The target is 6,7-dimethyl-8-ribityllumazine synthase, an enzyme of riboflavin biosynthesis, from a candidate-phylum bacterium. The site spans a glutamate-rich helix, the loop after it and the adjoining strand.

Target sequence: MKNTQSDIGKSDKVSPNWKIGIVHSSFYKEDVLKMVESAQEFLVESGINPDNISVYAVAGCFEIPLIGSALADKGQANALMGLGIVVQGETQHAQEIAKQSARGMMNIQVKYKIPFANEVLHVDSLEDAQVRLDAKGREAAMAVLSSLLLLEDVGMK

The binder is a nanobody, which starts as: QVQLQESGGGLEQAGDSLRLSCAASGLTLSDYGVGWFRQAPGKEREFVAYISWDGSKAYYTNSVKGRFTISRDNAKNTVYLQMNSLKPEDTAVYYCARAKNKYINFGRDKYDYWGQGTQVTVSS

A model of the two together, with the target as the first chain:
């Protein structure tokens, strides 16, 4: 009996050629860059070719859906992730910023049928985000890869 | 004056080894990631390898993984690329570049200082 998969050496059948766009806010940039680094590490560990990972710094969380939308519309990404930090009380309407950014990413995901992982962290203090940056970066990358695999299972891509 | 200078390129046979060096003058490398890129004729400059500022992490484009090793000697302000099991498709001009920050960067747009390049030619 033959394996239905002959893809030896690939973890979870991840394609090294998938183009992954990481769009991140510039607020709390040093902390956000740690999350970006963690996401990139997980992607490469999972088999994504480093050449296919692109990173875009944007001014704030509202620009994440804008740039994500442009990348999706031009077919320059098989998947996206939005990374950022919003601290309650340091930004007016912090809850609304987090909610509208998430809504924007969700709309793009459904419109283009590509994953758009959301790790715009909405926290009470920067310290609360800082203790989670590595895990959240890895979780964003994992969500992207898991969704790409499922899209292939349902006949997309 | 800020300068990165690659050296060690040359003509090799397939299966041979070669070591490239990238020496910095007028700038320090010790707080920055460093990348190697290559450009074959008629092609875009592409990522080859990256080493973190402290040397603790290294990443490679898939076609060279297991054959090439990037390393750094911060005391000598120098980064190296050891190229084993060379193939004709490794033929290119090799550039080193300093990343804009200490975090992982694979895109050439994340680098602000570049060397002039050194030619590596691998005959079959």
């Amino acid at each position: 009996m033959k394996n239905t998969q002959s893809d030896i050496g690939k973890s979870d059948k991840v394609s090294p050629n998938w183009k992954i766009g990481i769009v991140h806010s510039s607020f709390y940039k040093e902390d956000v860059l740690k999350m970006v680094e963690s996401a990139q590490e997980f992607l490469v560990e999972s088999g994504i070719n480093p050449d296919n990972i692109s990173v875009y710094a944007v001014a704030g969380c509202f620009e994440i859906p804008l740039i994500g939308s442009a990348l999706a519309d031009k077919g320059q990404a098989n998947a996206l992730m939005g990374l950022g930090i919003v601290v309650q009380g340091e930004t007016q309407h912090a809850q609304e910023i987090a909610k509208q950014s998430a809504r924007g990413m969700m709309n793009i995901q459904v419109k283009y049928k590509i994953p758009f992982a959301n790790e715009v962290l909405h926290v009470d203090s920067l310290e609360d985000a800082q203790v989670r940056l590595d895990a959240k970066g890895r979780e964003a990358a994992m969500a992207v890869l898991s969704s790409l695999l499922l899209l292939e299972d349902v006949g997309m891509k | 004056q800020v300068q990165l200078q690659e050296s060690g390129g040359g003509l090799e046979q397939a299966g041979d080894s070669l070591r490239l060096s990238c020496a910095a003058s007028g700038l320090t490398l010790s707080d920055y990631g460093v990348g190697w890129f290559r450009q074959a004729p008629g092609k875009e400059r592409e990522f080859v390898a990256y080493i973190s500022w402290d040397g603790s992490k290294a990443y490679y484009t898939n076609s060279v993984k297991g054959r090439f090793t990037i390393s750094r000697d911060n005391a000598k302000n120098t980064v190296y690329l050891q190229m084993n099991s060379l193939k004709p498709e490794d033929t290119a001009v090799y550039y080193c570049a300093r990343a804009k920050n200490k975090y992982i960067n694979f895109g050439r747009d994340k680098y602000d200082y570049w060397g002039q390049g050194t030619q590596v030619t691998v005959s079959s």

Numbering runs sequentially along each chain, without an antibody scheme. All structures and outcomes here come from computation, not experiment. Swapped residues are always the binder's, and the partners they touch are the target's. Each step is compared with the current lead, initially the starting design.

What happens with lysine 57 to arginine and tyrosine 59 to glutamine in CDR2, plus isoleucine 104 to serine and phenylalanine 106 to leucine in CDR3? Lys57 forms salt bridges with Glu37 and Glu41, Tyr59 contacts Glu41 and Val44, Ile104 lies against the helix, and Phe106 rests on Gln40, Val44, Pro50 and Ile53.

Prediction: The variant scores far below the start. No reliable complex emerges, and the four swaps cannot be judged separately.

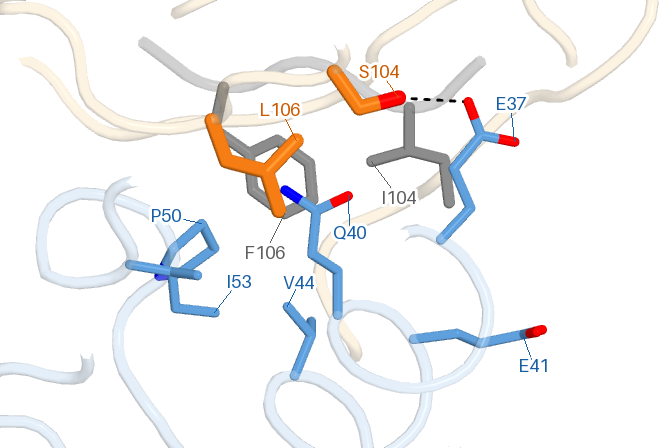
Phenylalanine 106 to leucine and isoleucine 104 to serine near Glu37, Gln40 and Val44, with old side chains gray, new ones orange and target residues blue. Here and below, any dashes link polar atoms that lie close in one sampled model; the description keeps to bonds found in a majority of the models.

How about lysine 57 to serine, lysine 102 to asparagine, tyrosine 103 to valine and phenylalanine 106 to leucine? Lys57 and Phe106 hold the contacts just described. In CDR3, Lys102 grazes Glu37, while Tyr103 hydrogen-bonds to Glu30 and leans on Leu33 and Lys34.

Prediction: Predicted binding is greatly reduced, and the placement is uncertain. Losing two rings and two positive charges together may be too much.

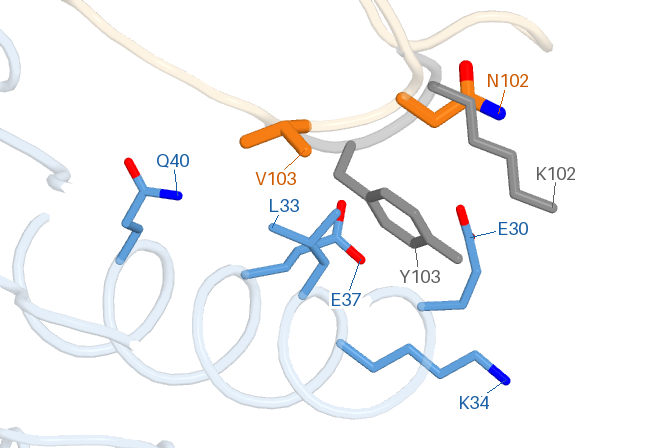
Tyrosine 103 to valine and lysine 102 to asparagine, overlaid on the earlier pose near Glu30, Leu33 and Glu37.

What does isoleucine 104 to serine do alone? Ile104 packs against Glu37 and Glu41, with backbone hydrogen bonds to Glu37 and Gln40.

Prediction: It comes out far behind. Ser104 touches and hydrogen-bonds to Glu37 but loses Gln40 and Glu41, and binder Tyr103 releases Glu30. A branched side chain may be needed to seat the loop.

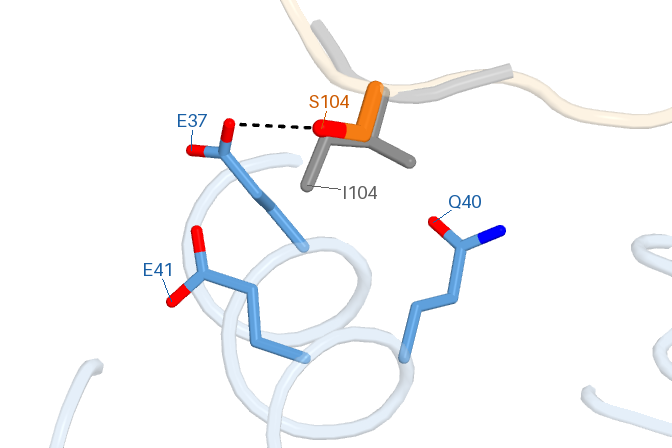
Isoleucine 104 to serine beside Glu37, Gln40 and Glu41.

What follows from phenylalanine 106 to methionine? The ring covers Gln40, Val44, Pro50 and Ile53.

Prediction: This is far inferior by the score, with no dependable pose. A flexible chain, though hydrophobic, probably cannot replace a broad ring on this largely nonpolar patch.

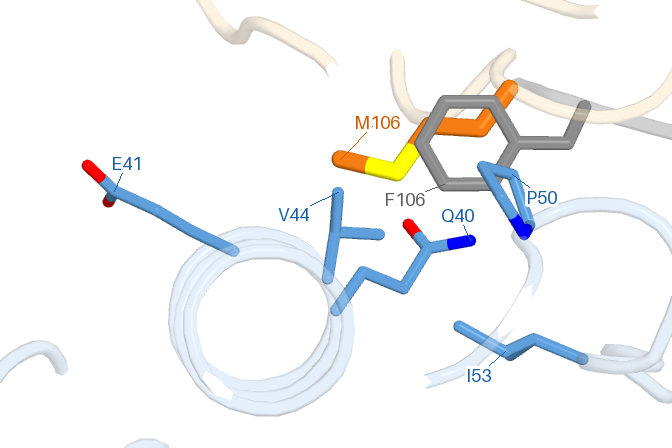
Phenylalanine 106 to methionine among Gln40, Val44, Pro50 and Ile53.

How does tyrosine 59 to asparagine fare? Tyr59 hydrogen-bonds to Glu41 and lies on Val44.

Prediction: It scores below the current lead. Asn59 only brushes Val44 and seems too short to supply either the packing or the bond.

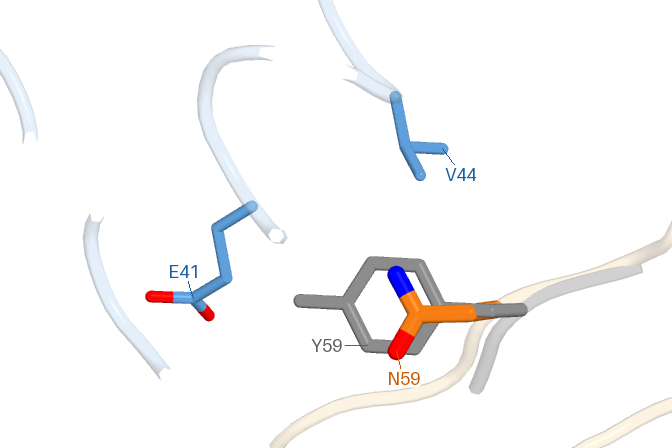
Tyrosine 59 to asparagine near Glu41 and Val44.

And lysine 57 to asparagine? Lys57 pairs its charge with both Glu37 and Glu41.

Prediction: The design falls far behind, and the model cannot place it confidently. A short, neutral amide is presumably a poor partner for these two carboxylates.

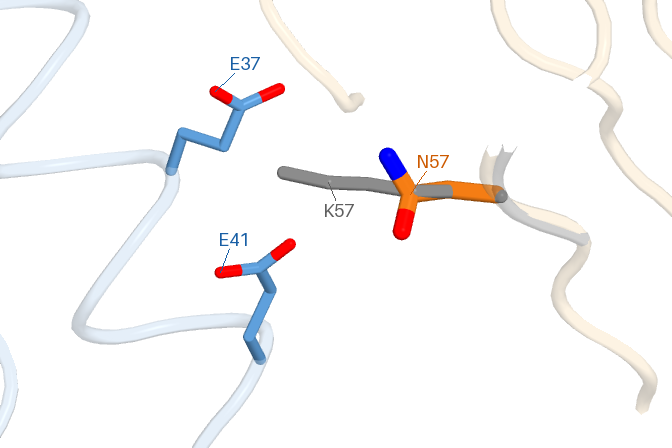
Lysine 57 to asparagine, overlaid on the earlier pose beside Glu37 and Glu41.

What about isoleucine 104 to glycine? Ile104 meets the helix through both side chain and backbone.

Prediction: Predicted binding is sharply reduced, with no trustworthy arrangement. Glycine removes the packing and likely loosens the backbone that bonds to Glu37 and Gln40.

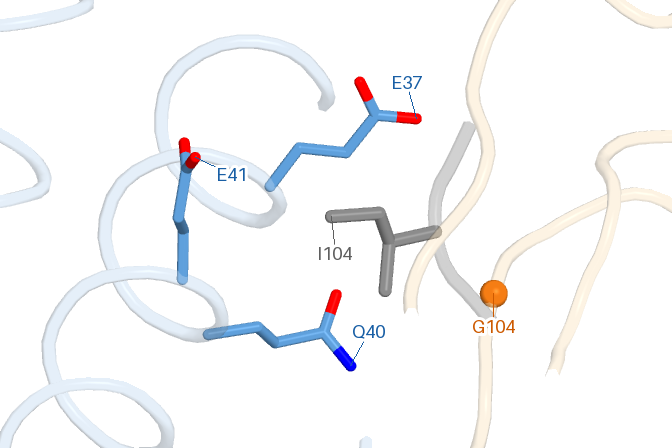
Isoleucine 104 to glycine near Glu37, Gln40 and Glu41.

Where does tyrosine 103 to phenylalanine lead? The hydroxyl bonds to Glu30, and the ring sits on Leu33 and Lys34.

Prediction: It is superior by the score and becomes the current lead. Phe103 gives up that bond, keeps the packing and adds Glu37. Without the hydroxyl, the ring may be freer to settle along the helix.

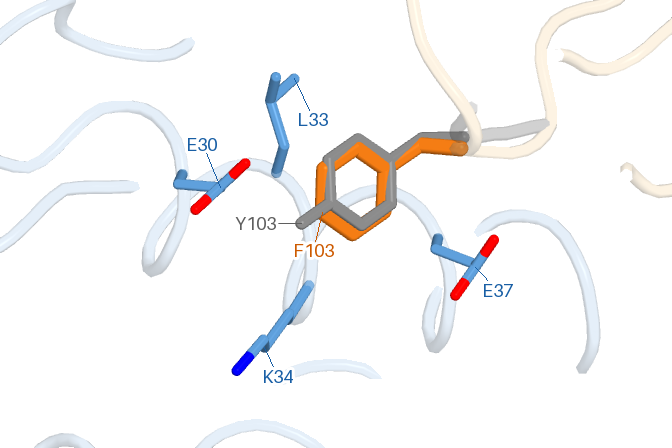
Tyrosine 103 to phenylalanine near Glu30, Leu33, Lys34 and Glu37.

What comes of asparagine 105 to methionine? This CDR3 residue makes only glancing contact with Gln40 and Val55.

Prediction: Predicted binding is improved, and the swap is kept. Met105 packs against Glu37 and Gln40, and its backbone bonds to Gln40. Binder Lys57 regains a salt bridge to Glu37, though framework contacts with Asn49 and a backbone bond from Ile104 fade. The longer chain plausibly fills space that asparagine leaves empty.

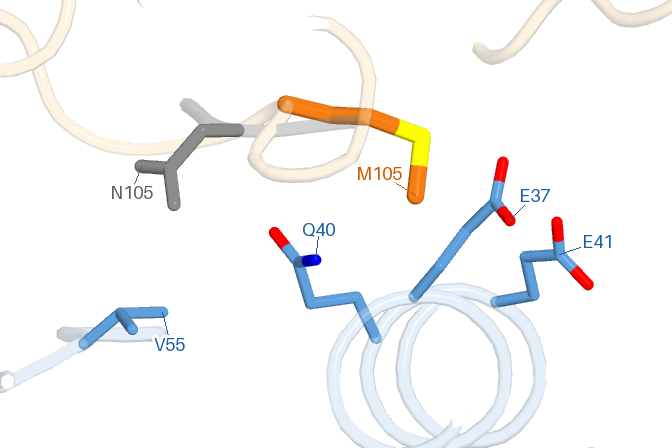
Asparagine 105 to methionine near Glu37, Gln40 and Val55.

How do phenylalanine 103 to tryptophan, methionine 105 to alanine, phenylalanine 106 to serine and glycine 107 to arginine act together? The first three pack along the site from Glu30 to Ile53, while Gly107 hardly reaches Ile53.

Prediction: They score far below the current lead and yield no credible pose. Losing the Phe106 ring is a likely contributor, given its earlier single swap.

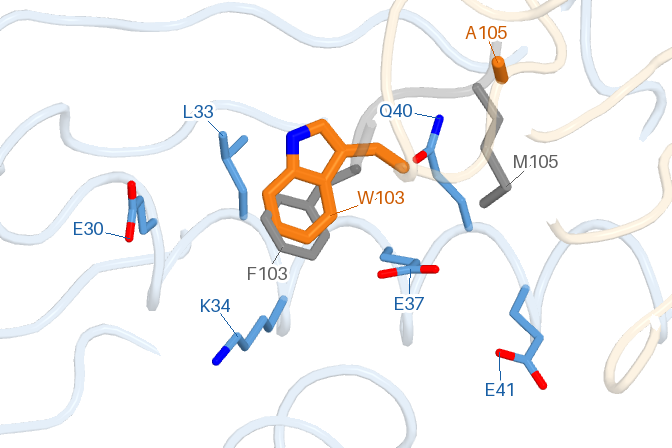
Phenylalanine 103 to tryptophan and methionine 105 to alanine near Leu33, Glu37 and Gln40.

What does glycine 107 to glutamine do by itself? Gly107 just skims Ile53.

Prediction: It comes out behind. Gln107 bonds to Gln40 and the Ile53 backbone and packs on Val55, but binder Met105 and Phe106 lose their backbone bonds to Gln40. The new contacts may come at the expense of existing ones.

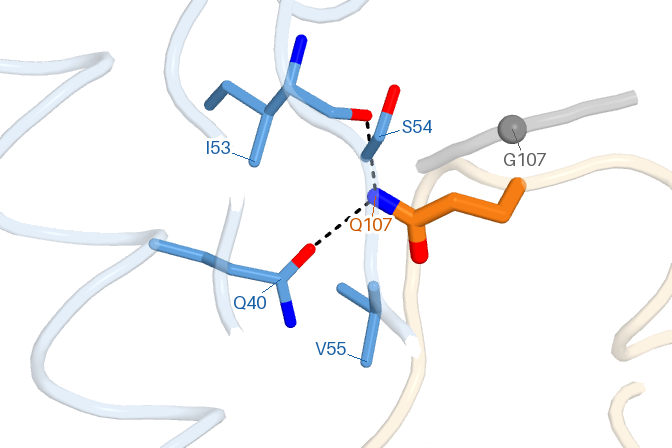
Glycine 107 to glutamine beside Gln40, Ile53 and Val55.

What of lysine 57 to arginine, alanine 58 to lysine, phenylalanine 103 to tyrosine and arginine 108 to tryptophan? Lys57 engages Glu37 and Glu41, and Phe103 lies along the helix. Ala58 and Arg108 have no lasting partner.

Prediction: The set is inferior by the score. Arg57 keeps both salt bridges but loses packing on Glu41, and Lys58 and Trp108 find no steady contact. Tyr103 trades Glu37 packing for the Glu30 bond, which fits the earlier preference for phenylalanine without isolating the cause.

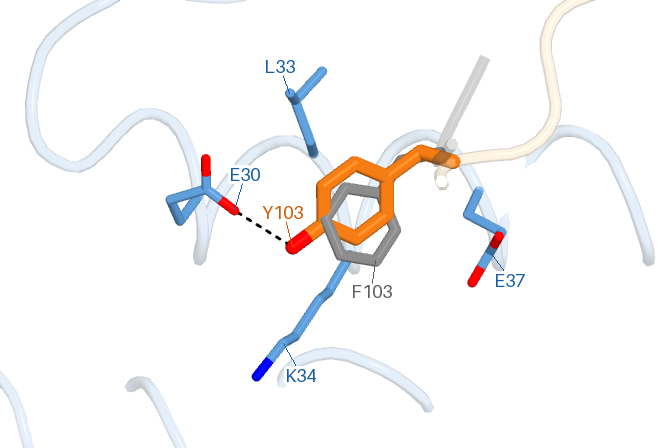
Phenylalanine 103 to tyrosine near Glu30, Leu33, Lys34 and Glu37.

What happens with asparagine 101 to threonine, isoleucine 104 to threonine, glycine 107 to glutamine and arginine 108 to alanine? In the current lead, Ile104 has shifted onto Leu33 and Val55. Asn101 grazes Leu33, Gly107 grazes Ile53, and Arg108 has no steady contact.

Prediction: This comes out ahead, and all four swaps carry forward. Thr104 packs against and hydrogen-bonds to Glu37 and Glu41, with backbone bonds to Glu37 and Gln40. Gln107 again reaches Gln40, Ile53 and Val55, while Thr101 and Ala108 touch little or nothing. Binder Tyr59 moves its bond to Glu45. Threonine offers both branching and a hydroxyl, which may suit the glutamates, but no single swap can take the credit.

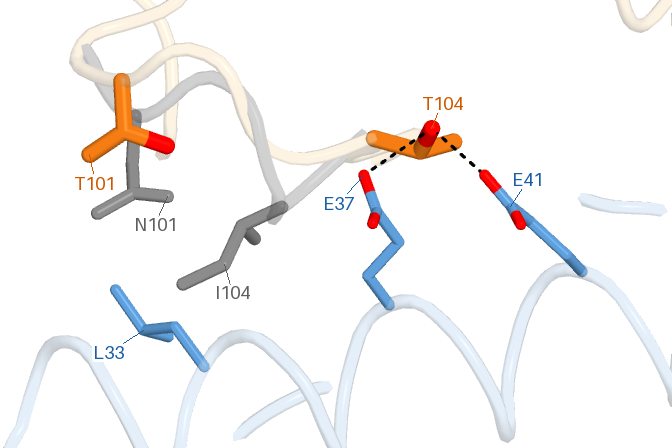
Isoleucine 104 to threonine and asparagine 101 to threonine near Leu33, Glu37 and Glu41, with the old binder overlaid on the new pose.

How about tyrosine 59 to serine, threonine 104 to serine, phenylalanine 106 to threonine and lysine 110 to phenylalanine? Tyr59 and Thr104 bond to the helix glutamates, Phe106 covers its nonpolar patch, and Lys110 in CDR3 bonds to the Val55 backbone.

Prediction: Predicted binding is heavily reduced, and no pose is convincing. Four contact residues change at once, so the loss cannot be apportioned.

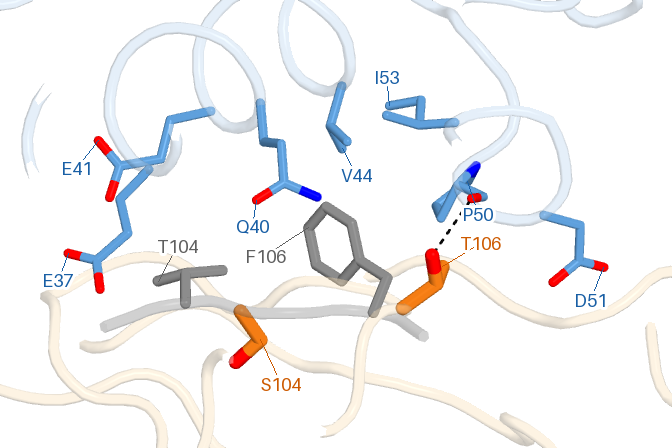
Phenylalanine 106 to threonine and threonine 104 to serine near Glu37, Glu41, Val44 and Pro50.

What does lysine 102 to arginine change? Lys102 only brushes Glu37.

Prediction: Predicted binding is essentially unchanged, so the lead stands. Arg102 has the same charge and an equally faint contact, suggesting a peripheral position.

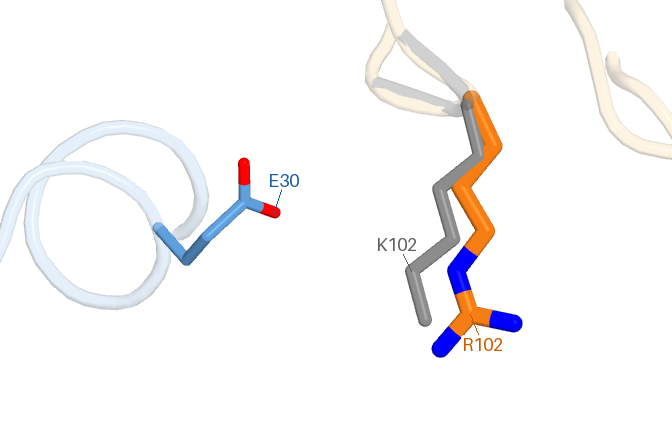
Lysine 102 to arginine, shown with Glu30.

The best design overall carries Thr101, Phe103, Thr104, Met105, Gln107 and Ala108. It scores far above the start, with a confidently modelled interface.

Final sequence: QVQLQESGGGLEQAGDSLRLSCAASGLTLSDYGVGWFRQAPGKEREFVAYISWDGSKAYYTNSVKGRFTISRDNAKNTVYLQMNSLKPEDTAVYYCARAKTKFTMFQADKYDYWGQGTQVTVSS

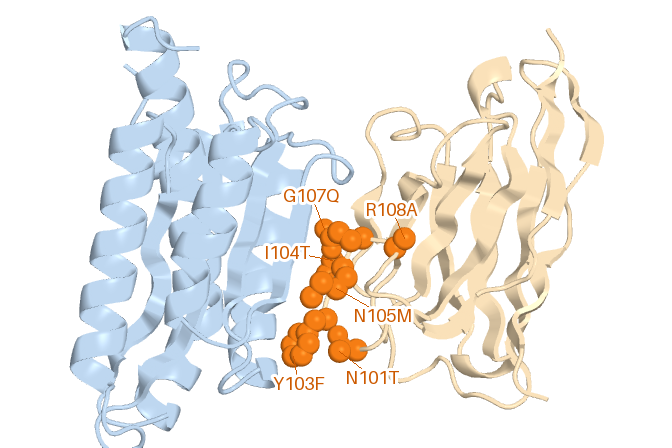
The final complex, with the target pale blue, the binder pale orange and side chains that differ from the start as orange spheres.

What, then, does this target want? The predictions favor a long, positive side chain at binder position 57 for target Glu37 and Glu41, and tyrosine at 59 over Val44. In CDR3 they favor phenylalanine at 103 along the helix, a branched residue at 104 and, above all, the Phe106 ring across Gln40, Val44, Pro50 and Ile53. Methionine at 105 helps when introduced, although it has no clear contact in the final model. Lys110 holds the strand at Val55, and the framework meets the loop from Asn49 to Asp51.

The predictions disfavor asparagine at 57 or 59, serine or glycine at 104, and removing the ring at 106. Glutamine at 107 appears to depend on its neighbours, so an added hydrogen bond is best judged by what it displaces.